Fitting a nanobody to a DUF2815 family protein

How does a binder hold a surface that mixes charged groups with greasy ones, many of them on loops? Covering a hydrophobic side chain is usually favorable, but a charge taken out of water needs a partner in return. That is the problem at this site on a DUF2815 family protein from Pseudomonadota. All structures and effects on binding here come from a computer model, not from measurement.

The target sequence is MKKVIATSFADPKDVERYNKVLAETGSEKAALQAGDNGVGAWGDITATEEEAICALPPEVIKEKWGSLKQAKRKPVAVKYVDVVVTGVLGDIMPSVKNIKNGAGIDLNPGFAIRLGLKPPFKTDVEWEWGDGG

The starting nanobody is EVQLVESGGGLVQPGRSLTLSCAASGFISEYSAMGWYRQAPGKQRELVAAISVVLTYYADSVKGRFTISRDNAKNSIYLQMNSLRPEDTALYYCARGLSPRFAFQFDYWGQGTQVTVSS

This is the structural model for those sequences.
């Protein structure tokens, strides 16, 4: 497993703020600057507790699968303390050179609830590609 | 691998039109934005227009004159530039993002196509 900093994404308050700003202004640009629209790079709904979904940097994804296209919904195991949760890759983080907060993985509400994490968080986890089988 | 190739730039007289094209290869999310940036000499790069499934954005300086469009079947975006002015002179870059949750955070850039508006 690889040790990285995990941050949350598609947090309920960020999705609420996105929807509020969109309704008030009619501007997708303003809404995305204020919050999170809850949709991943392949169309998965990330703003959910029903499914554990993560995001990884494109370089990390391409190292394993050779392309971003091939990596949709590939299994990812995440360990926090003594808890291991397997979910799927459903979004893409910025390129590593553009990540300013040091995060190596983003975790949606589905991962957060199963790992016992309350968004927002920034914490150490371990992860590996799961056996998709 | 992701590559973006711009075309359609050139030298034109004020008031004329140009259409820029950007062909993309590799992964393109229909859910994330693609866009056009421009950079004039000695100036910072500025976002001109962006498009996704839910997003169309124009800088105030180009509203009503420029139109961005997308053809997902060809993995391409276009910038129709009408009523061109000398201040539109710049190197125009195609750019794309990977995730719809990052407004205007583009990870991939083309080499640019020069637009020069001069009499």

Residues are numbered sequentially along each chain, not by an antibody scheme. Each round alters the baseline, meaning the best design so far. At the outset, the nanobody cannot be placed on the target with confidence.

Q: What happens when the binder's Phe27, in CDR1, changes to Leu?

A: Predicted binding is weaker, so Phe27 stays. Leucine keeps the hydrophobic character and gives up the aromatic ring, but neither design has a reliable placement from which to read contacts.

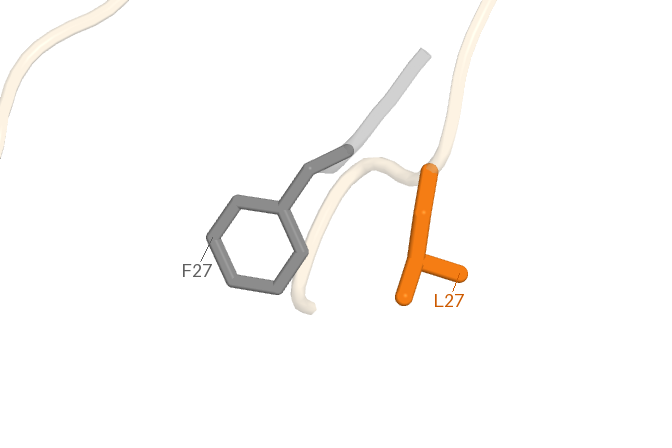
Phe27 to Leu is shown with the old binder laid onto the new pose, the old side chain gray and the new one orange; target residues, blue in other close-ups, are too distant to draw. In every panel, a dashed line is a polar contact in that particular model; some don't hold up in repeat predictions, and the text doesn't count them.

Q: And if the binder's CDR3 takes Phe104 to Gln?

A: This is expected to reduce affinity, and the baseline holds. A polar amide replaces a nonpolar ring, with no trustworthy interface to explain the result.

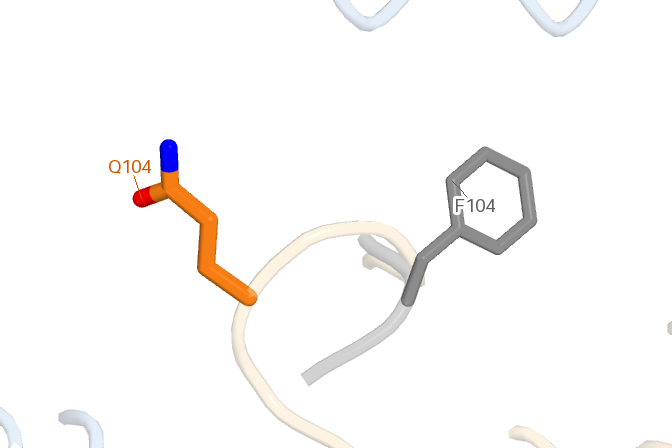
Phe104 to Gln is shown with the old binder laid onto the new pose and no target residue in range.

Q: Does changing Tyr31 to Phe, in the binder's CDR1, matter?

A: The variant is predicted to bind worse, so Tyr31 remains. Only a hydroxyl is removed, and its role is unclear while the binding geometry is unsettled.

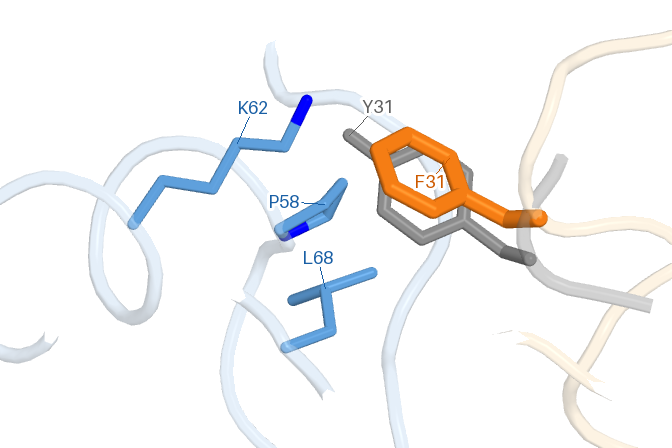
Tyr31 to Phe appears near target Pro58, Lys62 and Leu68, with the old binder laid onto the new pose.

Q: What about Arg101 to His in the binder's CDR3?

A: Predicted binding weakens, and Arg101 is kept. Histidine is shorter and mostly neutral, but both placements are too uncertain to identify a lost contact.

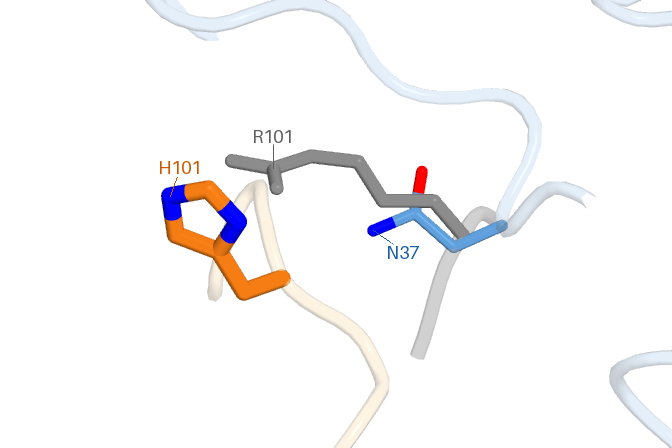
Arg101 to His appears near target Asn37, with the old binder laid onto the new pose.

Q: How does the binder respond to Ala33 to Pro in CDR1?

A: The change is expected to enhance affinity, and Pro33 enters the baseline. The nanobody now has a credible placement, although Pro33 makes no consistent contact with the target. Proline restricts the backbone, so it may help by shaping the loop.

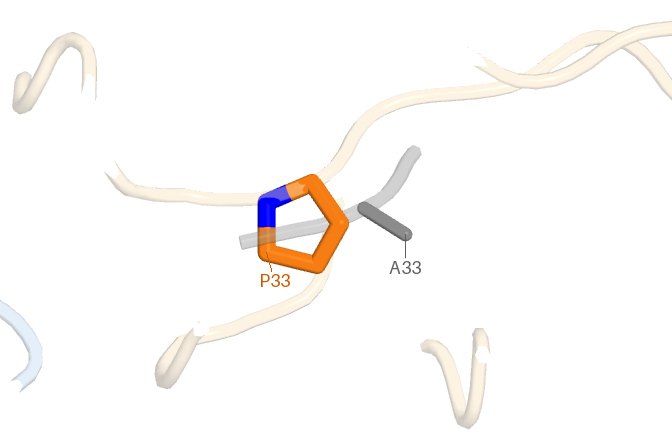
Ala33 to Pro is shown with no target residue close enough to draw.

Q: Next door in the binder, what does Ser32 to Asp do?

A: It is predicted to bind worse and is dropped. Ser32 only grazes target Ala41, and with aspartate the placement becomes uncertain. A charge may be unwelcome beside that nonpolar residue, or space may be short.

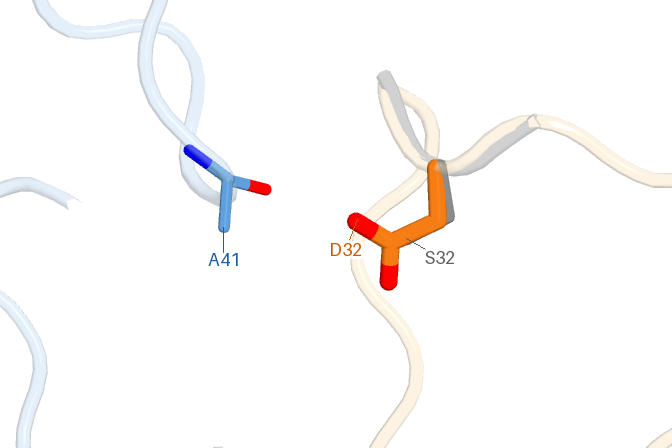
Ser32 to Asp appears beside target Ala41, with the variant laid onto the earlier pose.

Q: Suppose the binder's Leu98, in CDR3, changes to Val?

A: Predicted binding is far weaker, so the baseline stands. Leu98 rests against a hydrophobic patch formed by target Pro58, Leu68 and Ile92, whereas the valine variant has no dependable placement. Valine is shorter and branches closer to the backbone, so it probably cannot reach the patch as well.

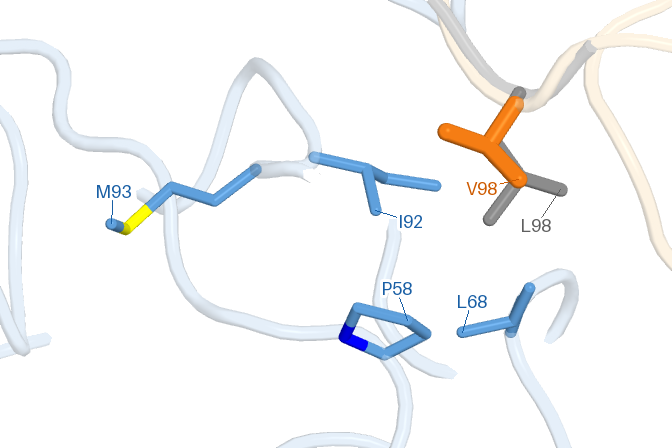
Leu98 to Val is shown among target Pro58, Leu68, Ile92 and Met93, with the variant laid onto the earlier pose.

Q: What if the binder takes Ser32 to Phe in CDR1 together with Leu55 to His in CDR2?

A: The pair is expected to reduce affinity, and neither is kept. In the baseline, Ser32 brushes target Ala41 and Leu55 lies against target Glu28. The variant cannot be placed reliably, and this round alone cannot divide the blame.

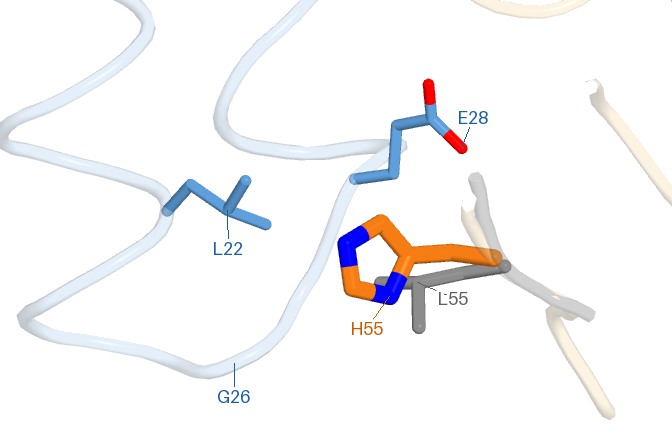
Leu55 to His is shown with target Leu22, Gly26 and Glu28.

Q: How does the binder's Ser32 to Phe fare alone?

A: It is predicted to bind far worse, and Ser32 stays. A light contact with target Ala41 again gives way to an uncertain placement. Aspartate and phenylalanine differ in chemistry but are both larger than serine, which suggests limited room. The contacts do not explain why the previous pair loses less.

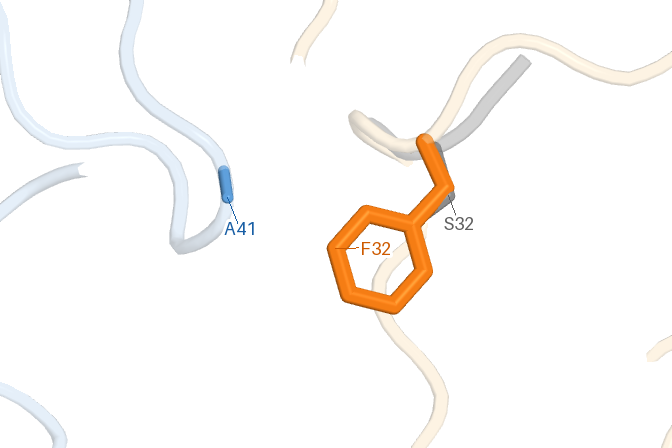
Ser32 to Phe is shown beside target Ala41.

Q: With Pro33 in the binder, what comes of Arg101 to His?

A: Predicted binding is much weaker, so Arg101 remains. In this baseline the arginine lies against target Phe9 and Asp36 and forms salt bridges with target Asp91 and Asp106. The histidine variant has no clear placement, probably because it lacks the reach and steady positive charge that suit this acidic cluster.

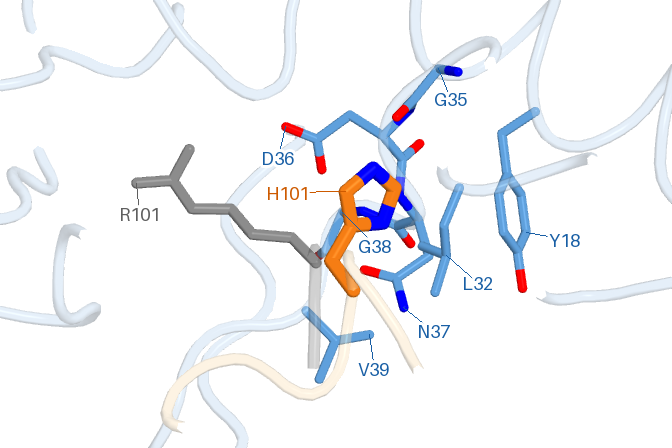
Arg101 to His is shown near target Tyr18, Leu32, Asp36, Asn37 and Val39, with the variant laid onto the earlier pose.

Q: What follows from Ser52 to Thr plus Leu55 to Thr in the binder's CDR2?

A: Predicted binding is stronger, and both join the baseline. Thr52 keeps the serine's hydrogen bond to target Glu28 and adds packing against it, while Thr55 only skims that glutamate where leucine pressed on it. Elsewhere, binder Ala103 loses contact with target Leu32 and Gln33. The extra methyl at position 52 may improve the fit, but neither change can be credited alone.

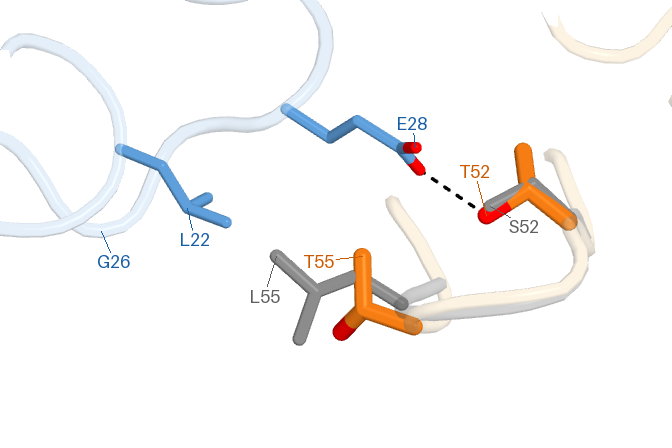
Ser52 to Thr and Leu55 to Thr are shown with target Leu22, Gly26 and Glu28.

Q: What about Ser29 to Phe in the binder's CDR1, combined with Thr52 to Val in its CDR2?

A: Together they are expected to reduce affinity sharply, and both are dropped. Ser29 hydrogen-bonds to the backbone of target Ala41, and Thr52 to target Glu28. Neither replacement has a hydroxyl, and the variant's placement is unreliable. Losing those bonds is a plausible cause, though their shares are unknown.

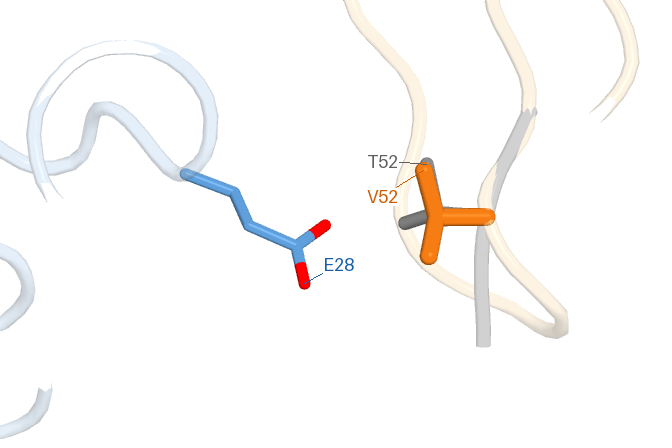
Thr52 to Val appears beside target Glu28, with the variant laid onto the earlier pose.

Q: What does Thr55 to Arg do in the binder's CDR2?

A: The variant is predicted to bind much worse, so Thr55 stays. Threonine lightly touches target Glu28. Arginine makes only glancing contact with target Leu22, Gly26 and Glu28, forming no salt bridge despite the opposite charge. Meanwhile binder Ala103 regains target Leu32 and Gln33, and binder Phe104 loses that leucine. The long side chain may shift how the nanobody sits.

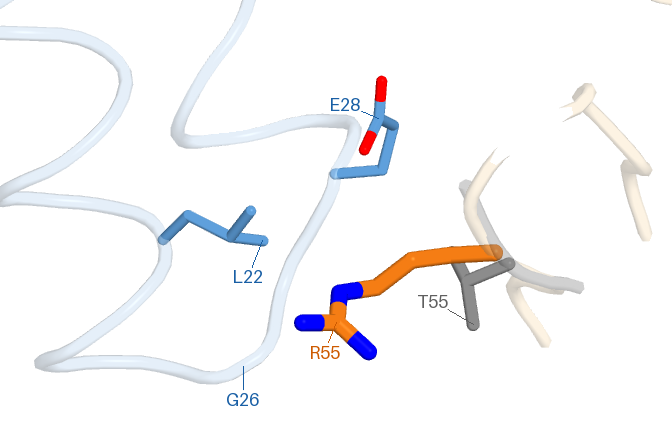
Thr55 to Arg is shown with target Leu22, Gly26 and Glu28.

Q: And Met34 to Gly, in the binder's CDR1?

A: This is predicted to bind better, and Gly34 is carried forward. Neither residue makes lasting contact with the target, but binder Ser99 now settles against target Ala41. The effect is presumably indirect, perhaps because removing the side chain lets the loops adjust.

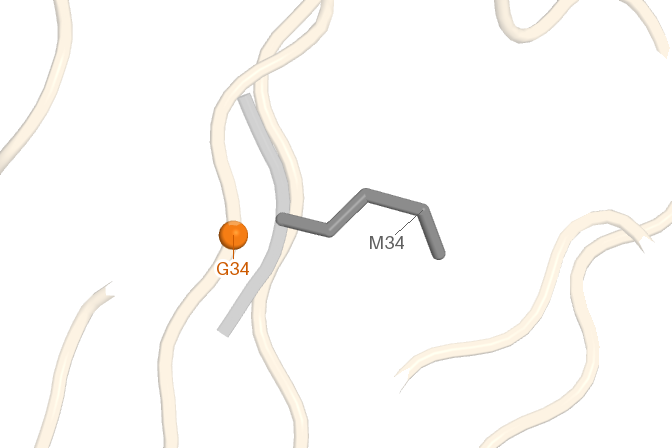
Met34 to Gly is shown with no target residue near enough to draw.

Q: What happens with Leu98 to Tyr in the binder's CDR3?

A: It is expected to enhance affinity, and Tyr98 joins the baseline. Leucine at this stage contacts target Leu68 and Ile92. Tyrosine keeps both and also reaches target Pro58, although binder Ser99 loses target Ala41. Taken with the valine result, this suggests that the patch favors a side chain large enough to span it.

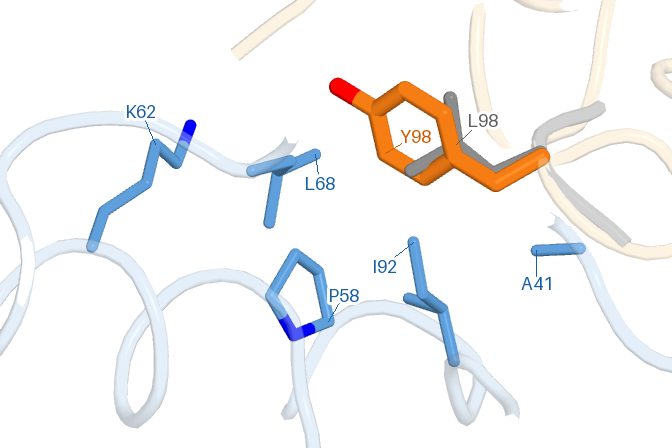
Leu98 to Tyr is shown among target Ala41, Pro58, Lys62, Leu68 and Ile92.

Q: How does Arg101 to Ser, in the same binder loop, turn out?

A: Predicted binding is weaker, and Arg101 is retained. Serine hydrogen-bonds to target Asp36, Asn37 and the backbone of Val39. However, it gives up the salt bridges to target Asp91 and Asp106 and the packing against Phe9 and Asp36, while binder Phe102 loses target Met93. The new bonds apparently do not make up for a long, charged side chain.

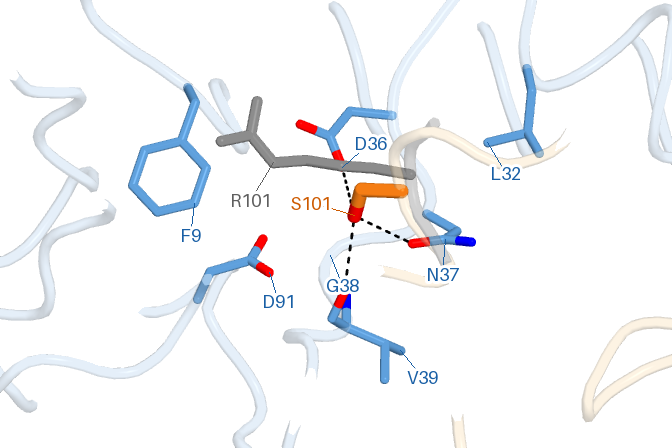
Arg101 to Ser is shown with target Phe9, Leu32, Asp36, Asn37, Gly38, Val39 and Asp91.

The best design of the series carries Ala33 to Pro, Met34 to Gly, Ser52 to Thr, Leu55 to Thr and Leu98 to Tyr. It is predicted to bind far better than the start, and its interface is modelled with confidence.

Its sequence is EVQLVESGGGLVQPGRSLTLSCAASGFISEYSPGGWYRQAPGKQRELVAAITVVTTYYADSVKGRFTISRDNAKNSIYLQMNSLRPEDTALYYCARGYSPRFAFQFDYWGQGTQVTVSS

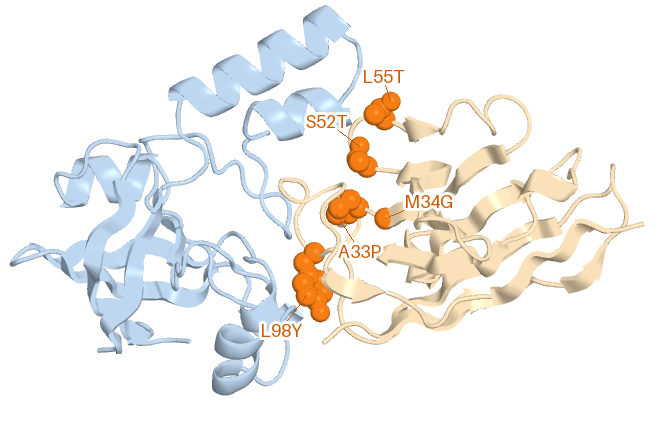
The final complex is shown with the target pale blue, the binder pale orange and the side chains that differ from the start as orange spheres.

What, then, does this target want from a binder? The predictions favor a CDR3 that answers both kinds of chemistry: arginine at 101 for target Asp91 and Asp106, and a large side chain such as tyrosine at 98 for target Pro58, Leu68 and Ile92. Around them, binder Phe102 covers target Met93 and Pro94, and binder Phe104 meets target Lys29 and Leu32. The binder's Ser99, Asp107 and Pro100 backbone add hydrogen bonds.

In the other loops, the predictions favor aromatic Phe27 and Tyr31, both of which end up against target Trp42. They also favor small hydroxyl-bearing residues at binder positions 29 and 52, facing the target's Ala41 backbone and Glu28 respectively, with threonine alongside at 55. Binder Pro33 and Gly34 seem to help through loop shape.

The modelled results argue against enlarging binder Ser32, putting arginine at 55, shortening the side chain at 98, removing the hydroxyls at 29 and 52 together, or trading the long positive side chain at 101 for a shorter polar one.